The target is a bacterial 4Fe-4S ferredoxin-type domain-containing protein.

Target sequence: MEERKFTEWFGIARDEIDWSPSVEEGKCIGCGVCATACGRGVYRFDYENKVPRVAFPSRCMVACTTCMSLCPSEAIRFTEGEETVREKAQKILKQFNVLAKAKKQLQNKKEELSAG

Starting binder sequence: SKELRFFVFMMLFQDFIRIVDKFVEDEEKFKIAEIKMIQMHKKIKEMAKNGKSIEDVRKLFFSFLKKMGLSSEELKKQVQKALDFYQSILDNQ

Predicted complex (target, then binder):
Amino acid sequence: MEERKFTEWFGIARDEIDWSPSVEEGKCIGCGVCATACGRGVYRFDYENKVPRVAFPSRCMVACTTCMSLCPSEAIRFTEGEETVREKAQKILKQFNVLAKAKKQLQNKKEELSAG
Amino acid sequence: SKELRFFVFMMLFQDFIRIVDKFVEDEEKFKIAEIKMIQMHKKIKEMAKNGKSIEDVRKLFFSFLKKMGLSSEELKKQVQKALDFYQSILDNQ
Repeated sequence: MEERKFTEWFGIARDEIDWSPSVEEGKCIGCGVCATACGRGVYRFDYENKVPRVAFPSRCMVACTTCMSLCPSEAIRFTEGEETVREKAQKILKQFNVLAKAKKQLQNKKEELSAG
Repeated sequence: SKELRFFVFMMLFQDFIRIVDKFVEDEEKFKIAEIKMIQMHKKIKEMAKNGKSIEDVRKLFFSFLKKMGLSSEELKKQVQKALDFYQSILDNQ
């Protein structure tokens, strides 16, 4: 059950949605807060090297930033470049509304739009 | 402290996700819960910043359970245990 829950996000393949943490290992202090806090089990912890590994990125709840907020050494990112985390989350949620609407319309117009 | 409260509220939210996920077996119900959890994340963050209490978080959690039709006594027990644990952390500092 667990992995099947995380393969789609409202009819969209979850791996097409770019929302998961990145860990900058050079900043990480090895405290494990991110791995122990995450309720979706996104992380596994490498105890030999004392660093988290993003093992299950598709489990990450879209727009959730708890691990980043709690990281004491600011080693966790959800964005690259100048885009803010808020801007990225808003873009994904907005795109979801458009795609969900389009999927519903496509299904409603199946007889009209079918190729064949 | 404000920092401890923020930490506690964020940990509580993650514990709530972990607990609820165990009791939501239906994929359609899981999808509905996800939307509400995204909204809850934002609200809990604001509550922590505004100095709200663990009792306020409890009300939010149990309102969610009621709206989702999640009535399991074991589920409610696990949620209350998490709330009690973090209340004790805030009480003991």

All structures and effects on binding here are computed, and none has been tested by experiment.

Does p.Met10Val/p.Glu25Tyr make the binder–target association less stable? Met10, in the binder's first helix, rests on the target's Leu70, while Glu25 sits in a loop with no steady contact. Yes, the predicted association is far less stable, with no reliable bound arrangement. Valine may be too short to reach that leucine, though tyrosine could share the blame.

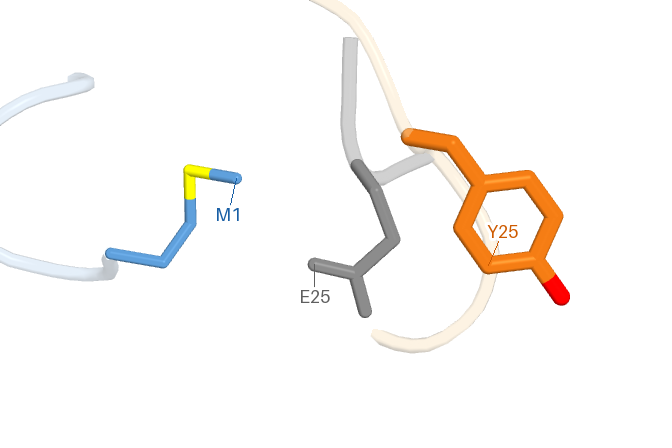
The p.Glu25Tyr replacement overlaid on the earlier pose near target Met1, with the old side chain gray, the new one orange and target residues blue. Dashes in these pictures mark polar contacts in a single prediction; the text counts only contacts that most of the models share.

With p.Phe6His/p.Ile32Leu, does the binder become less sticky? Its Phe6, in helix 1, lies against the target's Ser69; its Ile32, in helix 2, has no lasting partner. No, it is predicted to be about equally sticky. Histidine hydrogen-bonds to the serine, perhaps making up for lost packing, and leucine stays unengaged. The starting design stays.

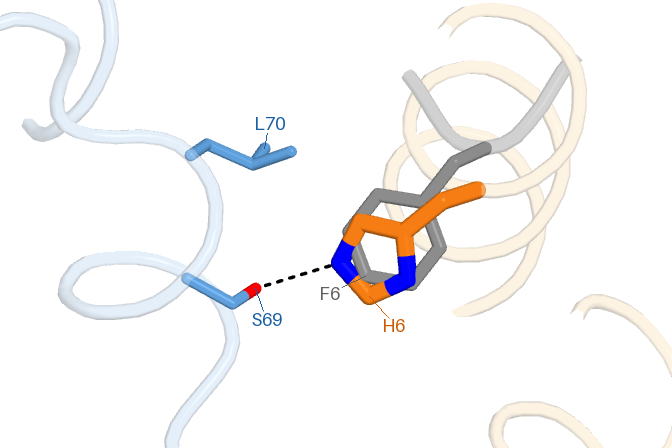
The p.Phe6His replacement beside target Ser69 and Leu70.

Does p.His41Met/p.Lys45Met make the binder stickier? In its second helix, His41 meets the target's Cys64 and Lys45 grazes the target's Thr65. No, it is predicted to be far less sticky, and its placement becomes uncertain. Two greasy side chains may be a poor match for a patch offering hydroxyl and backbone groups.

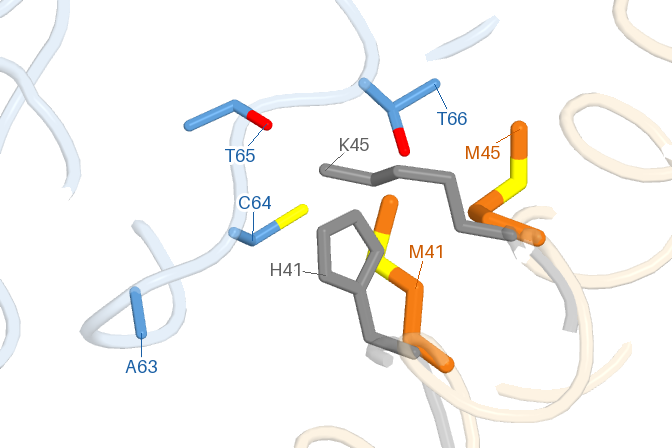
The p.His41Met/p.Lys45Met replacements overlaid on the earlier pose near target Cys64 and Thr65.

Does p.Gln14Met/p.Glu34Gln strengthen, weaken or preserve binding? Binder Gln14, in helix 1, touches the target's Ala37 and Thr66 and hydrogen-bonds to that threonine and the Gly39 backbone. Binder Glu34, in helix 2, forms a salt bridge with target Arg40 and leans on Met61. It weakens binding greatly, by this estimate, leaving no dependable pose. Methionine cannot reproduce the hydrogen bonds and glutamine lacks the charge, so either loss could matter.

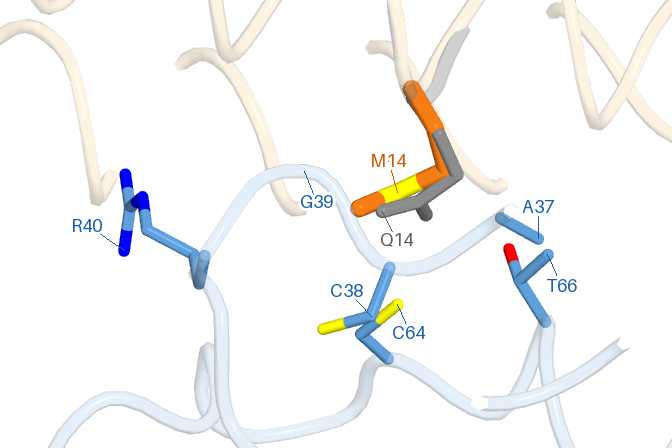
The p.Gln14Met replacement overlaid on the earlier pose among target Ala37, Gly39 and Thr66.

Will the p.Gln14Ser/p.Glu25Lys variant bind worse? This trial changes the same hydrogen-bonding glutamine and the binder's unengaged loop glutamate. Yes, predicted binding is far worse, and no clear complex emerges. Serine is polar but probably too short to span the target's Gly39 and Thr66. Together with the methionine variant, this suggests a need for both reach and polarity.

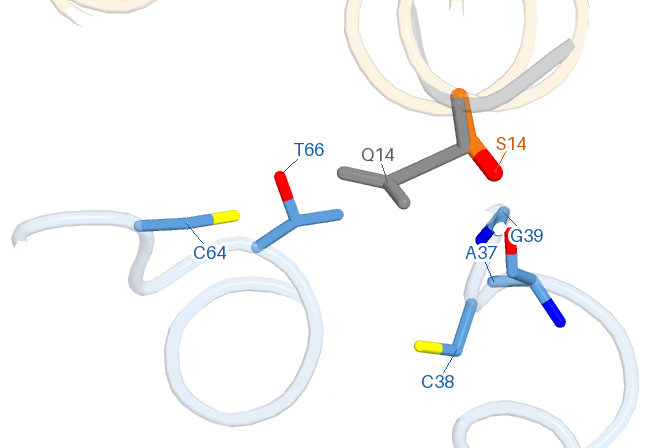
The p.Gln14Ser replacement overlaid on the earlier pose near target Gly39 and Thr66.

Does p.Phe13Leu/p.Phe30Glu destabilize the association? Binder Phe13, in helix 1, only brushes the target's Met61, Cys64 and Thr66, while binder Phe30, in helix 2, covers the target's Lys5 and Phe6. Yes, the modeled association is much less stable. The new leucine has no steady target contact, and the glutamate gains a salt bridge to target Lys5 but leaves Phe6. Placing a charge by that aromatic ring may be costly, as may shrinking binder residue 13.

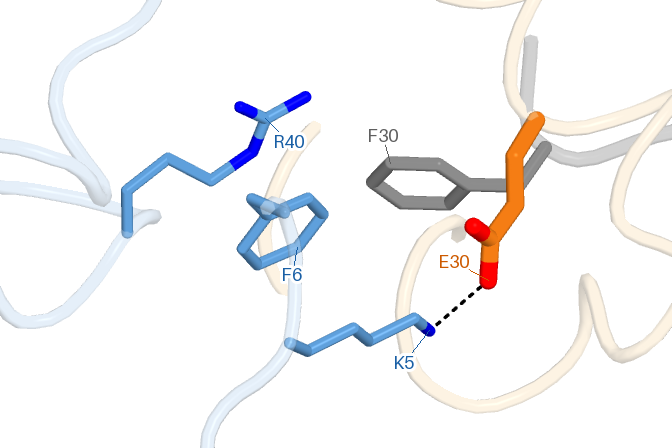
The p.Phe30Glu replacement beside target Lys5, Phe6 and Arg40.

With p.Glu27Leu/p.Lys31Pro, does the binder lose stickiness? Early in its second helix, Glu27 skims the target's Arg4 and Lys31 lies on the target's Phe10. Yes, it is predicted to be much less sticky, with no trustworthy pose. Proline lacks a backbone hydrogen-bond donor and may distort the helix, while leucine removes a negative charge near the arginine.

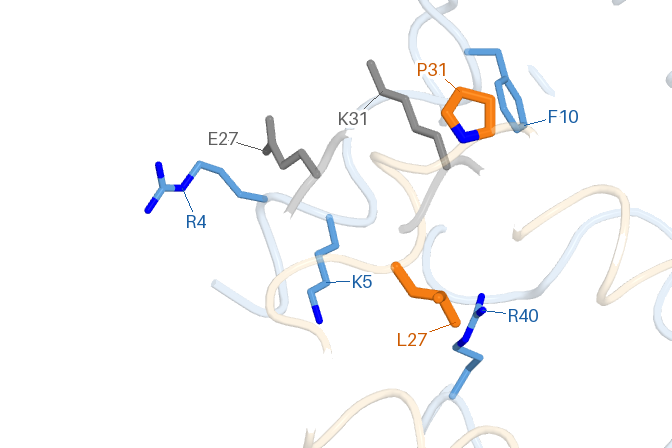
The p.Glu27Leu/p.Lys31Pro replacements overlaid on the earlier pose near target Arg4 and Phe10.

Does p.Lys31Asp/p.Ile35Leu make the binder stickier? Both original residues, a turn apart on helix 2, rest against the target's Phe10. Yes, it is predicted to be stickier, and this becomes the best design so far.

Binder Asp31 nestles against the target's Trp9 and Phe10, hydrogen-bonding to the Phe10 backbone and, through its own backbone, to Trp9. Binder Leu35 reaches both rings plus target Val98 and Leu99. The binder's Asp26 and Glu28 also engage target Lys109 and Gln105, respectively, although its Arg18 loses some backbone hydrogen bonds. The pair seems to combine a polar anchor with a fuller hydrophobic fit, but their shares cannot be separated.

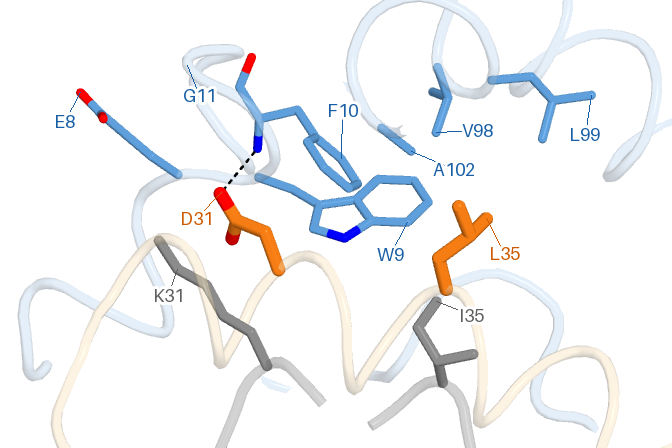
The p.Lys31Asp/p.Ile35Leu replacements among target Trp9, Phe10, Val98 and Leu99.

Building on that design, what is the best estimate for p.Met10Leu/p.Glu34Arg? Binder Met10 contacts target Leu70, and binder Glu34 now touches target Trp9 as well as Met61 and Arg40. Binding weakens sharply, by this estimate, and the pose is unresolved. Arginine facing the target's arginine probably turns attraction into repulsion, obscuring whether leucine alone would be tolerated.

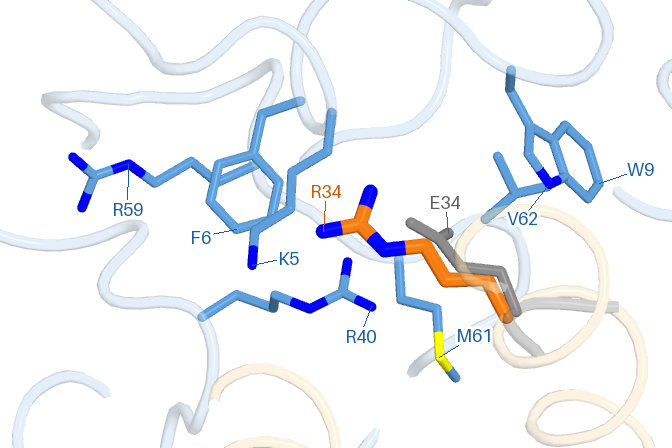
The p.Glu34Arg replacement overlaid on the earlier pose near target Trp9, Arg40 and Met61.

Will p.Met10Gln/p.Glu28Gln bind worse? Besides the methionine on target Leu70, this changes binder Glu28, in helix 2, which touches the target's Gln105 and pairs with its Lys109. Yes, it is predicted to bind far worse, without a credible docked arrangement. One glutamine brings polarity to a hydrophobic contact and the other cancels a salt bridge, both plausible costs.

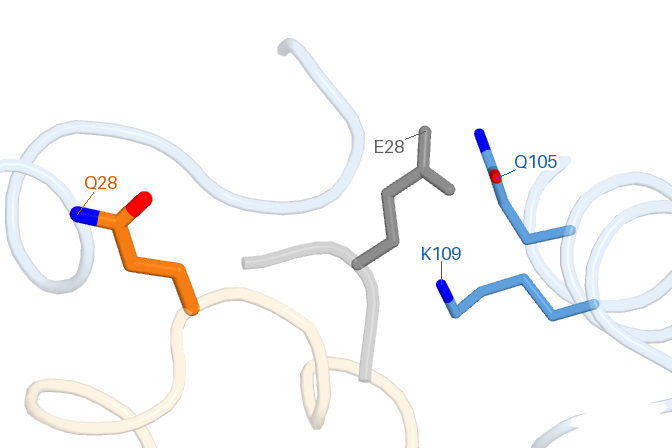
The p.Glu28Gln replacement overlaid on the earlier pose beside target Gln105 and Lys109.

Does p.Glu27Asp/p.Glu34Trp make the association less stable? In the best design so far, these binder glutamates form salt bridges with the target's Arg4 and Arg40, respectively. Yes, computed stability falls steeply. The shorter aspartate scarcely reaches its arginine. Tryptophan lies against target Trp9, Arg40 and Met61, but binder Leu35 loses target Leu99. Bulk apparently does not repay the missing charge pairs.

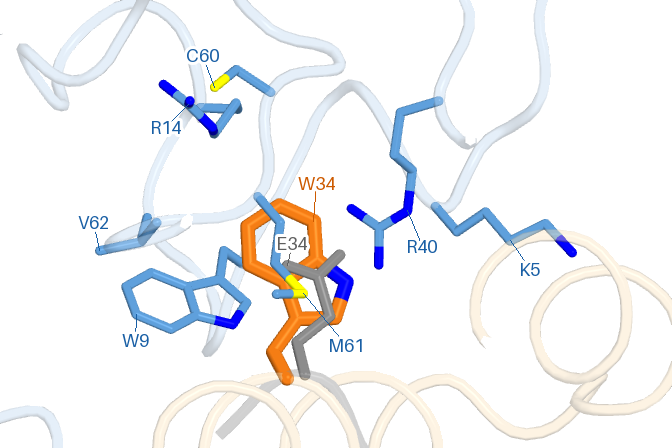
The p.Glu34Trp replacement among target Trp9, Arg40 and Met61.

With p.Glu27Trp/p.Met37Asp, is the binder less sticky? Its Glu27 pairs with target Arg4, and its Met37, farther along helix 2, rests on target Met61. Yes, it is predicted to be far less sticky, and no pose can be trusted. Tryptophan gives up the salt bridge, while aspartate is probably too short and charged to replace a contact between methionines.

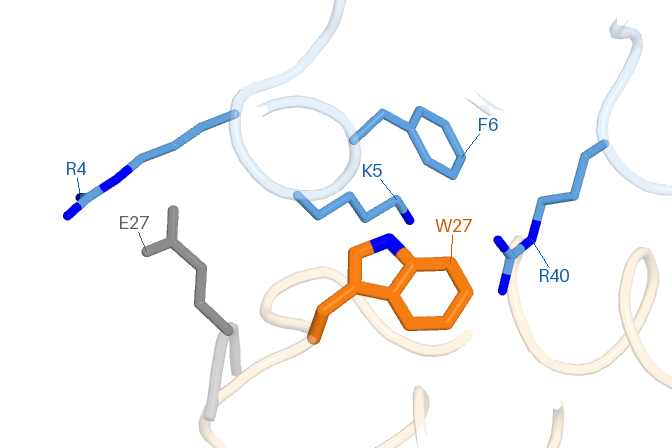
The p.Glu27Trp replacement overlaid on the earlier pose near target Arg4 and Lys5.

Does p.Asp31Tyr/p.Leu35Gln make the binder stickier? Its Asp31 hydrogen-bonds to the target's Trp9–Phe10 loop, and its Leu35 sits between those rings and target Val98 and Leu99. No, predicted stickiness drops greatly, with no settled placement. Tyrosine may crowd the loop, and glutamine would put an amide in a greasy pocket.

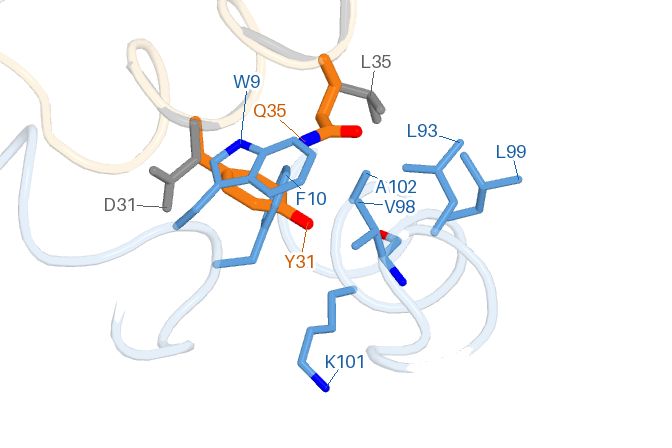
The p.Asp31Tyr/p.Leu35Gln replacements overlaid on the earlier pose among target Trp9, Phe10, Val98 and Leu99.

Does p.Phe7Leu/p.Glu34Lys strengthen, weaken or preserve binding? Binder Phe7, in helix 1, presses on target Leu70, while binder Glu34 pairs with target Arg40. It weakens binding markedly, by this estimate, and the complex is poorly defined. The smaller leucine may contribute, but every tested departure from Glu34 removes its negative charge and fares badly, which points to that salt bridge.

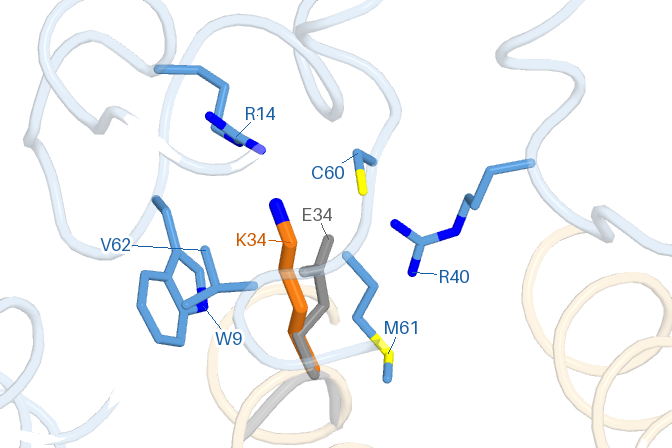
The p.Glu34Lys replacement overlaid on the earlier pose near target Trp9, Arg40 and Met61.

Will p.Asp26Glu/p.Lys67Arg bind worse? The binder's loop residue Asp26 pairs with target Lys109 and lies near the like-charged Glu112; its Lys67, in helix 3, just grazes target Leu113. Yes, predicted binding is far worse, with no convincing pose. Both replacements keep their charge, and the contacts do not explain so large a loss.

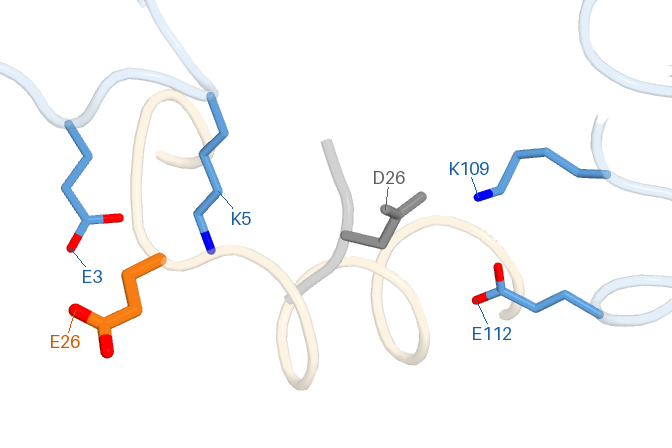
The p.Asp26Glu replacement overlaid on the earlier pose near target Lys109 and Glu112.

Does p.Asp21Ser/p.Lys29Glu destabilize the association? Binder Asp21, in helix 1, forms a salt bridge with target Arg40 and a hydrogen bond from its own backbone to target Lys5. Binder Lys29, in helix 2, pairs with target Glu112 and touches Leu113. Yes, the predicted association is less stable. Serine only brushes target Arg4 and Phe6, and the glutamate finds no steady partner. Losing the arginine pairing and setting an acid near target Glu112 could both contribute.

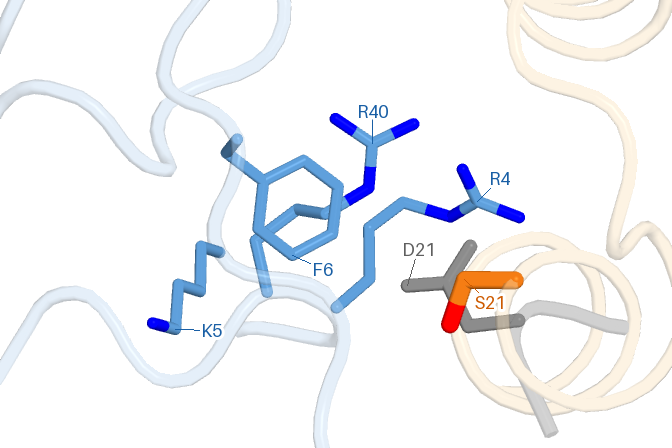
The p.Asp21Ser replacement near target Arg4, Lys5, Phe6 and Arg40.

With p.Lys29Leu/p.Phe30Leu, does the binder become less sticky? Its Lys29 contacts the target's Glu112 and Leu113, and its Phe30 lies on the target's Lys5 and Phe6. No, it is predicted to be stickier, and becomes the best design so far.

Binder Leu29 makes only glancing contact with target Lys109, so the old salt bridge seems dispensable. Binder Leu30 keeps target Lys5, binder Asp21 picks up target Phe6, and binder Arg18 regains hydrogen bonds to the backbone of target Thr36 and Ala37. A smaller, still nonpolar residue at 30 may let helix 1 settle better, although neither leucine is tested alone.

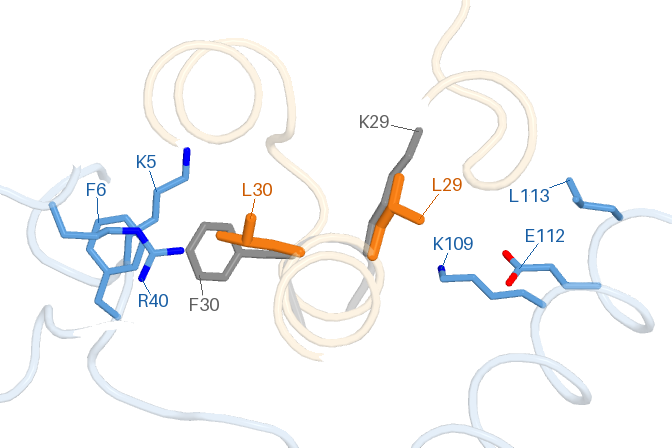
The p.Lys29Leu/p.Phe30Leu replacements near target Lys5, Phe6, Lys109 and Glu112.

Starting from there, does p.Ile17Val/p.Asp31Asn make the binder stickier? Its Ile17, in helix 1, touches target Arg40 and Met61, and its Asp31 grips the target's Trp9–Phe10 loop. No, it is predicted to be less sticky. Valine keeps both partners. Asparagine still touches target Phe10 but trades the loop hydrogen bonds for one to target Gln105, and binder Glu34 loses target Trp9. A looser hold on the loop is the likelier cause.

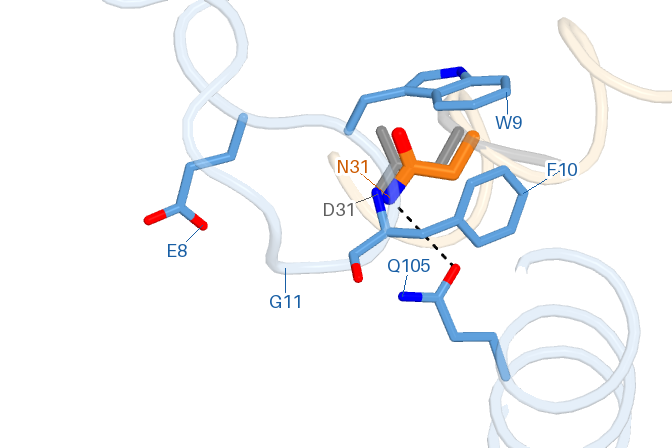
The p.Asp31Asn replacement near target Trp9, Phe10 and Gln105.

The overall best design carries p.Lys29Leu/p.Phe30Leu/p.Lys31Asp/p.Ile35Leu. It has a confidently modeled interface and is predicted to bind far better than the starting design.

Final binder sequence: SKELRFFVFMMLFQDFIRIVDKFVEDEELLDIAELKMIQMHKKIKEMAKNGKSIEDVRKLFFSFLKKMGLSSEELKKQVQKALDFYQSILDNQ

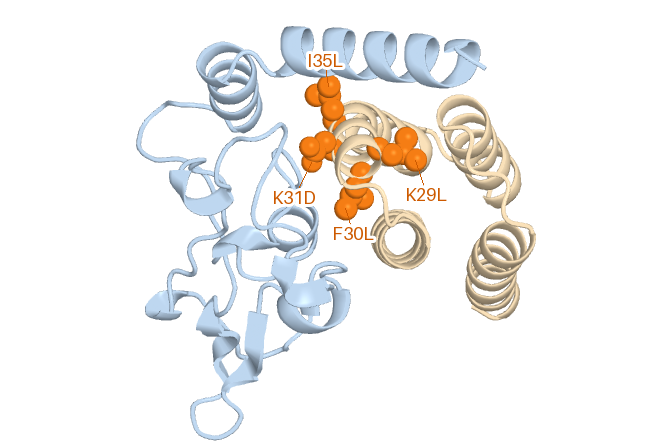
The whole final complex, with the target pale blue, the binder pale orange and side chains that differ from the start as orange spheres.

Since all replacements come in pairs, preferences at single positions are inferences. On the binder's first helix, the predictions favor keeping hydrophobic Phe7 and Met10 against target Leu70, and the long, polar Gln14 between target Gly39 and Thr66. Binder Arg18 adds hydrogen bonds to the target backbone. Acids suit the target's basic residues: binder Asp21 and especially Glu34 for Arg40, and binder Asp26 and Glu28 for Lys109, with Glu27 also best retained.

On the second helix, the predictions favor leucines at 29 and 30, aspartate at 31 to hold the target's Trp9–Phe10 loop, and leucine at 35 to fill the pocket reaching target Val98 and Leu99. Binder Met37 suits target Met61, and polar His41 and Lys45 suit target Thr65. They disfavor a neutral or positive residue at binder position 34, proline or a bulky ring at 31, polar groups in the hydrophobic contacts at 10, 35 and 37, and greasy substitutes at 14, 41 and 45.